Q: The target is a phasin domain-containing protein from Rhodobacterales: MAEAMMALNPAMTKAWLEMMSSSAHFMADRLQQDLETQKAILACKTPMELLQVQSAFFKTAIEQYTEYAMRLKETMTSATEETIKGARTDHSRGYDDVPL

The starting nanobody, numbered sequentially along its chain, is: QVQLVESGGGLVQAGDSLRLSCAASGRTEILTGVAWFRQAPGKEREFVAAINRSRGSTYYADSVRGRFTISKDNAKNTVNLRMNSLKSEDTAIYYCAAALVFSSSVGTRPDQYQYWGQGTQVTVSS

The two are predicted to dock like this:
Amino acid sequence: MAEAMMALNPAMTKAWLEMMSSSAHFMADRLQQDLETQKAILACKTPMELLQVQSAFFKTAIEQYTEYAMRLKETMTSATEETIKGARTDHSRGYDDVPL
Amino acid sequence: QVQLVESGGGLVQAGDSLRLSCAASGRTEILTGVAWFRQAPGKEREFVAAINRSRGSTYYADSVRGRFTISKDNAKNTVNLRMNSLKSEDTAIYYCAAALVFSSSVGTRPDQYQYWGQGTQVTVSS
Repeated sequence: MAEAMMALNPAMTKAWLEMMSSSAHFMADRLQQDLETQKAILACKTPMELLQVQSAFFKTAIEQYTEYAMRLKETMTSATEETIKGARTDHSRGYDDVPL
Repeated sequence: QVQLVESGGGLVQAGDSLRLSCAASGRTEILTGVAWFRQAPGKEREFVAAINRSRGSTYYADSVRGRFTISKDNAKNTVNLRMNSLKSEDTAIYYCAAALVFSSSVGTRPDQYQYWGQGTQVTVSS
């Protein structure tokens, strides 16, 4: 039932595709940042430099996850509103489209 | 320890070009990104442009895209901001900033940058 509902609901399908795209971009950004952070770690010469790089990595990662979560929430909110709008349009269409 | 020094600010006319330079010294090997921010009187500090040090990828605020160019000069260990077609709204103190960990998705936030220069004034008269 849920799978059939999602397949037949254009707004939820768009939201799913947007979430897949956002997830792919998020994962690519995370991987790229991990590689660049490894370069910075290898360049460290003191324990203090290492702590600074690790703290910056953690802080940046938290903010990237927060930004990603907010984007997903906005995508689902928009999809819900479009689903409600589409349901009202279909209901209203029923009485507007009756000429025989 | 990283020190950043901006140079190249000044007074120019609308439509002119100006080139800012950010010289980095000290332990620059641990930096992964460099950005320019600006702060106009009475406004919050805003992102202008950034460059990833290893890949050379560049990023711009919408308000400056197409007019400003950020670039790096590895031989001089500097990052430059070429500003063309300057407008009076570009008047601000321009700050160079450097990050230990750079991410394009959050790199517009000033709190992502651990090192800051003292700033250079750019004034564009109409």

A: All structures and binding effects here come from computation rather than measurement.

Q: Binder I30 in CDR1 rests against target A43, C44 and E49, while D111 in CDR3 forms a salt bridge with target K59. What do I30L and D111E do?

A: The variant ranks about level with the start, which remains the running best. Leucine keeps the same neighbours, and E111 trades the salt bridge for a backbone hydrogen bond to K59.

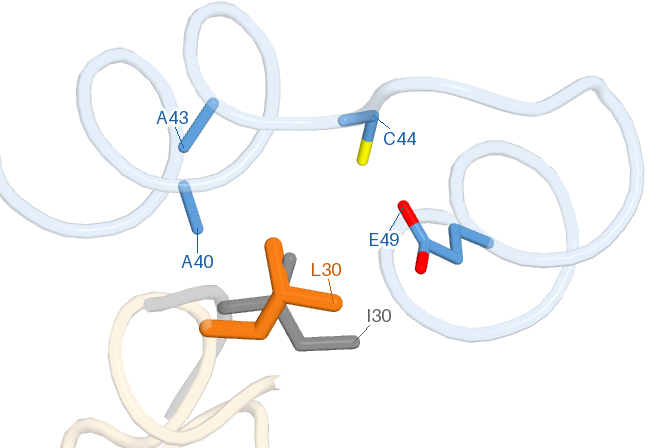
I30L is shown near target A43, C44 and E49, with the old side chain gray, the new one orange and target residues blue. Throughout, dashed lines are the polar contacts of just the one model drawn; the discussion ignores those that don't recur across predictions.

Q: In CDR2, binder S54 grazes target E36 and K39, and R55 lies against target Q32. What about S54V with R55F?

A: Predicted binding is essentially unchanged, so neither is kept. V54 meets target E36 and K39, and F55 covers Q32, L35 and E36. Extra hydrophobic contact on this largely polar patch is apparently not enough by itself.

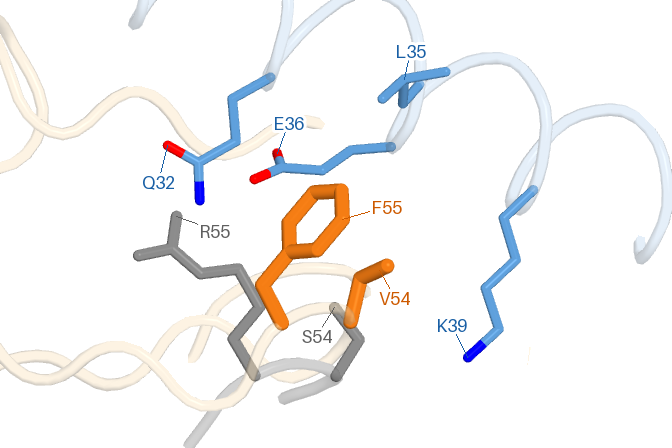
R55F and S54V appear beside target Q32, L35, E36 and K39.

Q: Binder V101 in CDR3 touches target Q33, A56, F57 and T60. What if V101T accompanies I30L?

A: This ranks higher and becomes the running best. L30 keeps isoleucine's contacts, while T101 hydrogen-bonds to target T60 and the backbone of A56. Adding a hydroxyl to a valine-like shape may help in this setting, though neither change is isolated.

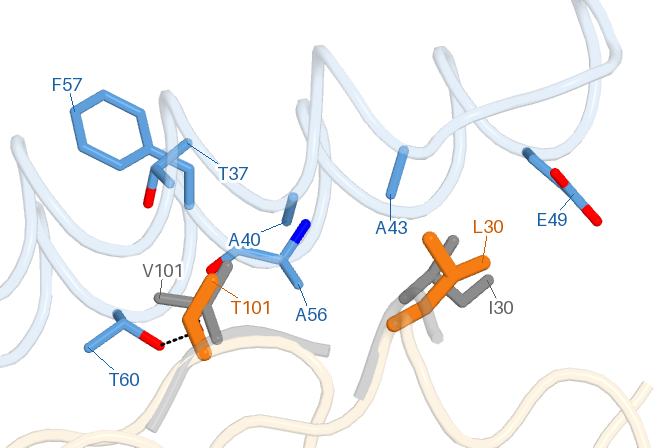
V101T and I30L are drawn with target A43, E49, A56, F57 and T60.

Q: Binder L30 sits on target A43, C44 and E49, and F102 in CDR3 only brushes Q33 and E36. How do L30R and F102W fare?

A: The variant is predicted to bind worse and is dropped. R30 adds hydrogen bonds to target Q52 and the E49 backbone, but binder R27 loses its packing against E49, and W102 stays marginal. A second arginine may crowd the first, although the tryptophan could also be responsible.

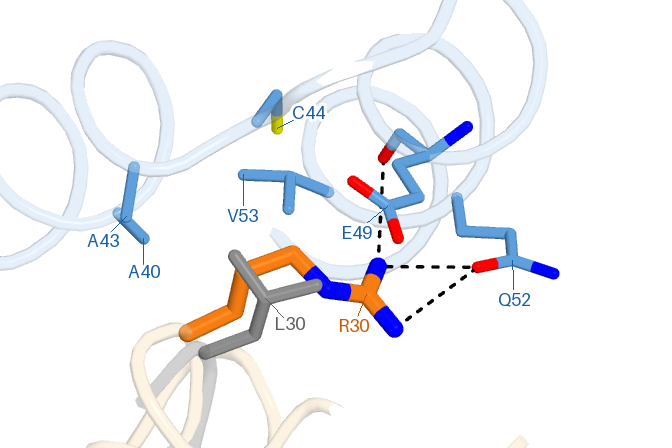
L30R is shown among target A43, C44, E49 and Q52.

Q: Binder E29 in CDR1 hardly reaches target A43, and T101 bonds to target A56 and T60. What follows from E29N and T101V?

A: Predicted binding is weaker, so the running best stands. Valine fills the site without those hydrogen bonds. Their loss may matter here, but so may removing the charge from binder E29.

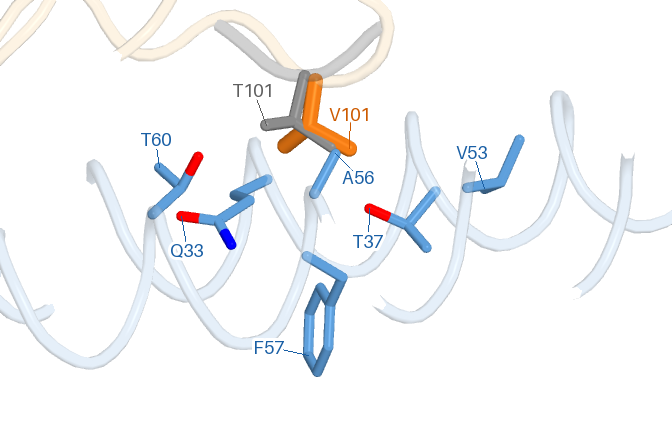
T101V appears with target Q33, A56, F57 and T60.

Q: In CDR3, binder Q112 hydrogen-bonds to target T60 and E63, and Q114 skims A56. What about Q112K and Q114W?

A: The pair ranks far lower and is discarded. No reliable binding arrangement emerges, so lost glutamine bonds or excess tryptophan bulk are only possible explanations.

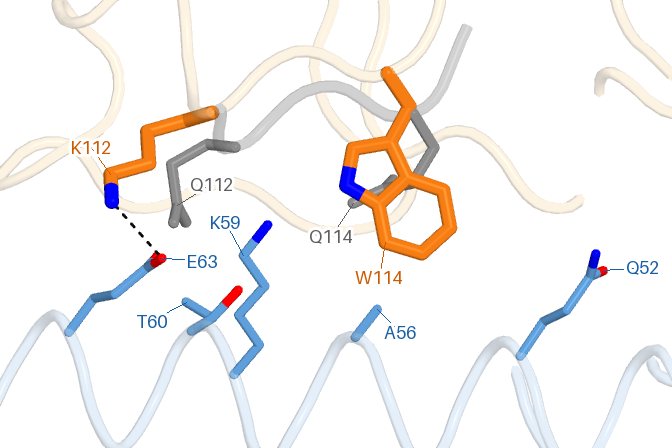
Q112K and Q114W are drawn near target A56, K59, T60 and E63.

Q: Binder R27 in CDR1 lies along target K45, forms a salt bridge with E49 and bonds to the A43 backbone. Binder N52 in CDR2 hydrogen-bonds to target E36. What happens with R27E and N52H?

A: Together they are predicted to be severely damaging, and neither is kept. The binder cannot be placed with confidence. Glutamate might be repelled by target E49, and histidine might disrupt the bond to E36.

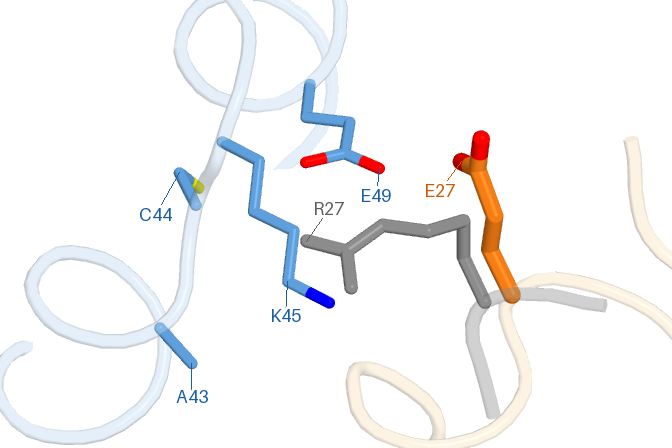
R27E is shown beside target A43, C44, K45 and E49.

Q: Binder T32 in CDR1 leans on target E36, and R109 in CDR3 pairs with target E63 and E67. How about T32S and R109K?

A: They are predicted to be tolerated, without displacing the running best. Lysine keeps both salt bridges, suggesting that either positive side chain suits this acidic patch. S32 has no steady contact, and binder D111 loses its salt bridge to target K59.

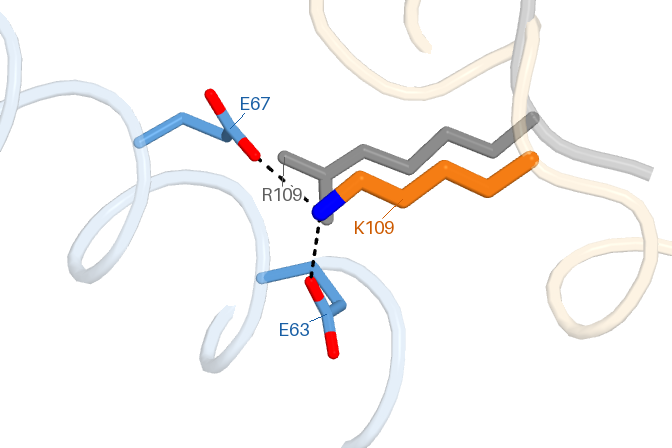
R109K appears with target E63 and E67.

Q: Binder N52 bonds to target E36, which binder S54 now also touches. What do N52R and S54L give?

A: This variant is expected to be a stronger binder and becomes the running best. R52 forms salt bridges with target D29 and E36 and a hydrogen bond with Q32, while L54 rests on K39. A long positive side chain spanning two acids plausibly helps, though leucine may contribute.

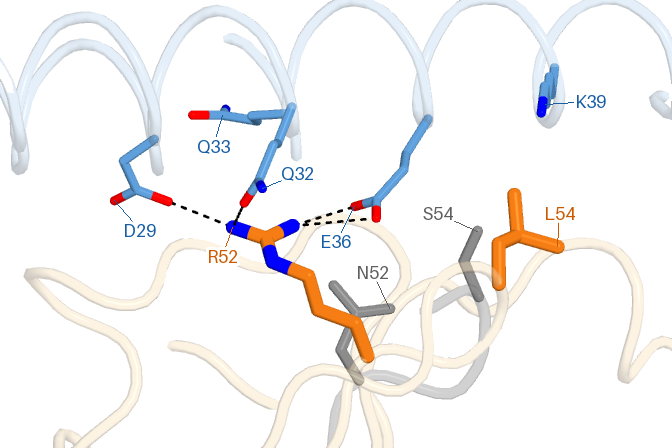
N52R and S54L are drawn with target D29, Q32, E36 and K39.

Q: Binder T101 now nestles among target Q33, A56, F57 and T60, bonding to the F57 backbone, and E29 still grazes target A43. What about E29S and T101S?

A: The ranking hardly moves, and neither is carried forward. S29 stays peripheral. S101 touches target A56 and hydrogen-bonds to Q33, perhaps offsetting its reduced packing.

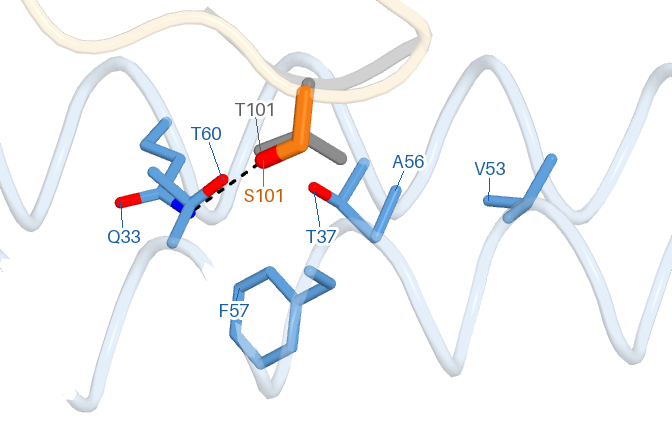
T101S is shown among target Q33, A56, F57 and T60.

Q: Binder R52 bridges target D29 and E36, and V106 in CDR3 lies against E63, Q64 and E67. What do R52K and V106P do?

A: Predicted binding is much weaker, so both are dropped. With no dependable model of the complex, the cause is uncertain. Lysine may not reproduce arginine's spread of hydrogen bonds, or proline may distort CDR3.

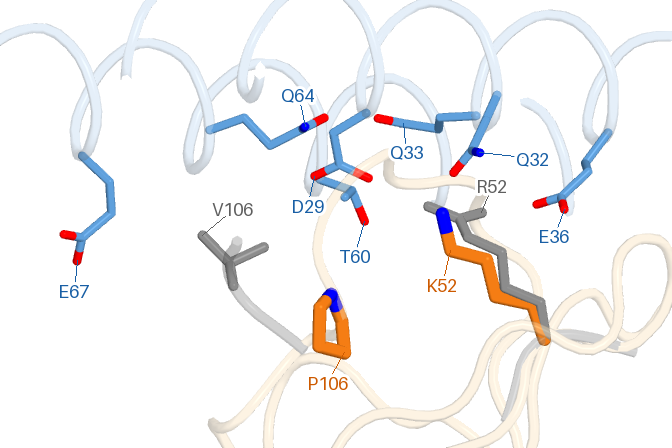
R52K and V106P are overlaid on the earlier design's pose, near target D29, E36, Q64 and E67.

Q: Binder S105 in CDR3 only brushes target D29 and Q64. What if S105P comes with R52L, at the position bridging the acids?

A: That ranks far below the running best, which stays, and yields no trustworthy placement. Leucine cannot form salt bridges or side-chain hydrogen bonds, and proline restricts the backbone, so either could be responsible.

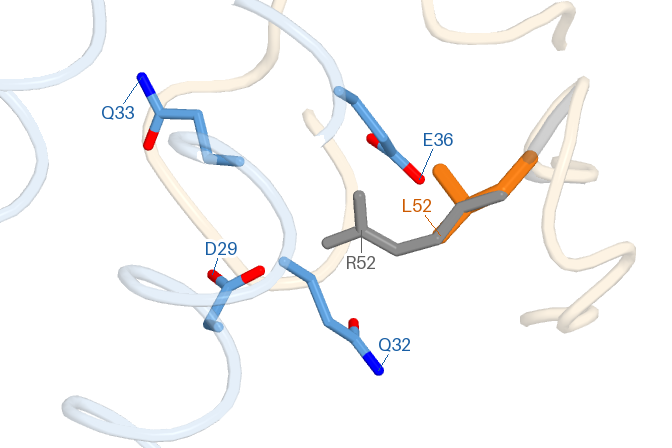
R52L is laid onto the earlier design's pose beside target D29, Q32, Q33 and E36.

Q: Binder L30 contacts target A43, C44 and E49, and T101 bonds to the target's F57 backbone. What about reverting both, with L30I and T101V?

A: Predicted binding is about the same, so L30 and T101 remain. The original residues pack against the same partners, without the hydrogen bond. The pair's earlier advantage seems to depend on the surrounding sequence, and the contacts do not explain why.

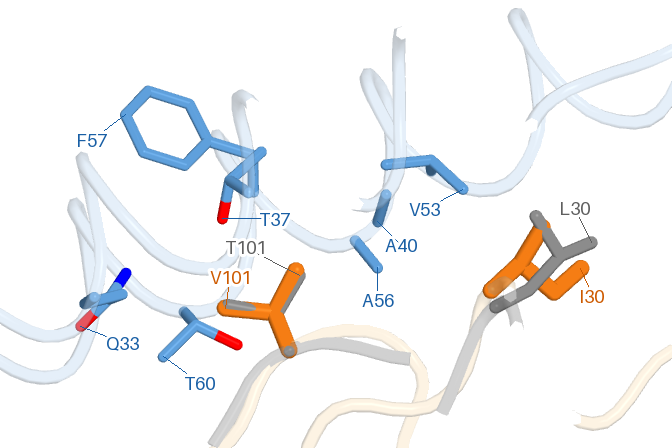
T101V and L30I appear with target Q33, A40, A56, F57 and T60.

Q: Binder R27 still pairs with target E49, and L100 in CDR3 rests on target Q52, V53 and A56. What comes of R27L and L100Q?

A: The variant is predicted to bind far worse and is set aside. No convincing complex is modelled. Leucine would give up arginine's salt bridge and hydrogen bond, while glutamine may suit the partly hydrophobic patch poorly.

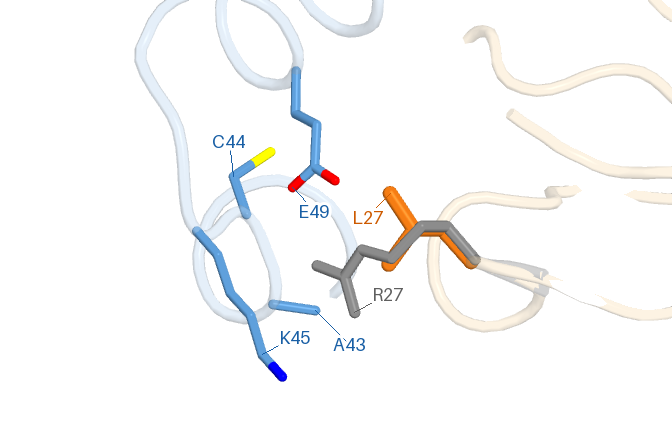
R27L is superimposed on the earlier design's pose, near target A43, C44, K45 and E49.

Q: Binder R55 now scarcely reaches target Q32, and V106 touches target E63, Q64 and E67. How do R55D and V106I fare?

A: They are predicted to be advantageous, giving a new running best. D55 hydrogen-bonds to Q32, and I106 keeps valine's partners. Binder L54 gains contact with target Q32 and L35, although R109 loses its salt bridge to E63. Better seating of CDR2 or fuller packing by isoleucine could explain the gain.

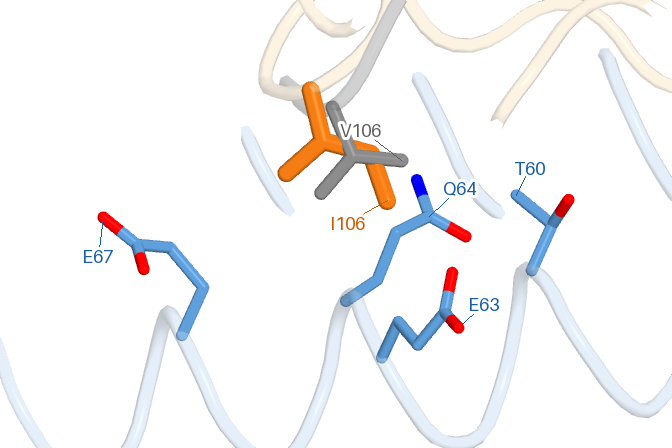
V106I is drawn with target T60, E63, Q64 and E67.

Q: Binder R27 engages target A43, K45 and E49, and L54 covers target Q32, L35 and E36. What about R27G and L54K?

A: This is expected to be a much weaker binder, so the running best stands. G27 makes no lasting contact, and K54 only skims target L35 and E36. Either loss could account for the drop.

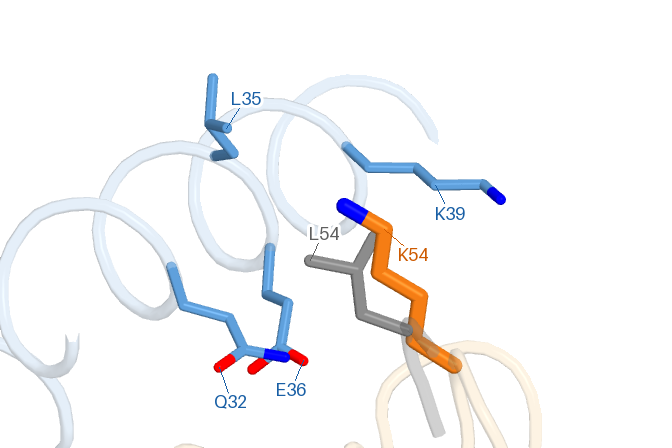
L54K appears beside target Q32, L35, E36 and K39.

Q: Which design is best overall?

A: The one carrying I30L, N52R, S54L, R55D, V101T and V106I. It ranks far higher than the start, with moderate confidence in its predicted interface. Its sequence is: QVQLVESGGGLVQAGDSLRLSCAASGRTELLTGVAWFRQAPGKEREFVAAIRRLDGSTYYADSVRGRFTISKDNAKNTVNLRMNSLKSEDTAIYYCAAALTFSSSIGTRPDQYQYWGQGTQVTVSS

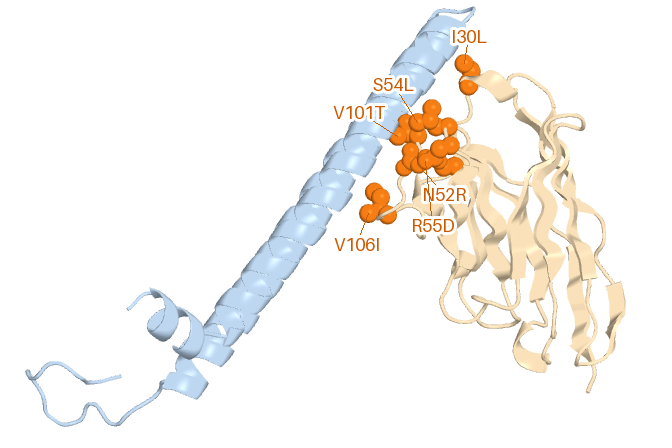
The whole final complex is shown with the target pale blue, the binder pale orange and side chains that differ from the start as orange spheres.

Q: What does this target want from a binder?

A: The predictions favor positive side chains facing its acids: binder R27 at target E49, R52 between D29 and E36, and arginine or lysine at binder position 109 near E67. They also favor aliphatic side chains at binder positions 30, 54, 100 and 106, a small one such as threonine at 101, and Q112 hydrogen-bonding to target T60 and E63.

They argue against replacing binder R27, R52, L100 or Q112, and against arginine at 30, proline at 105 or 106, and tryptophan at 102 or 114. Because the changes come in pairs, each single-position preference remains an inference.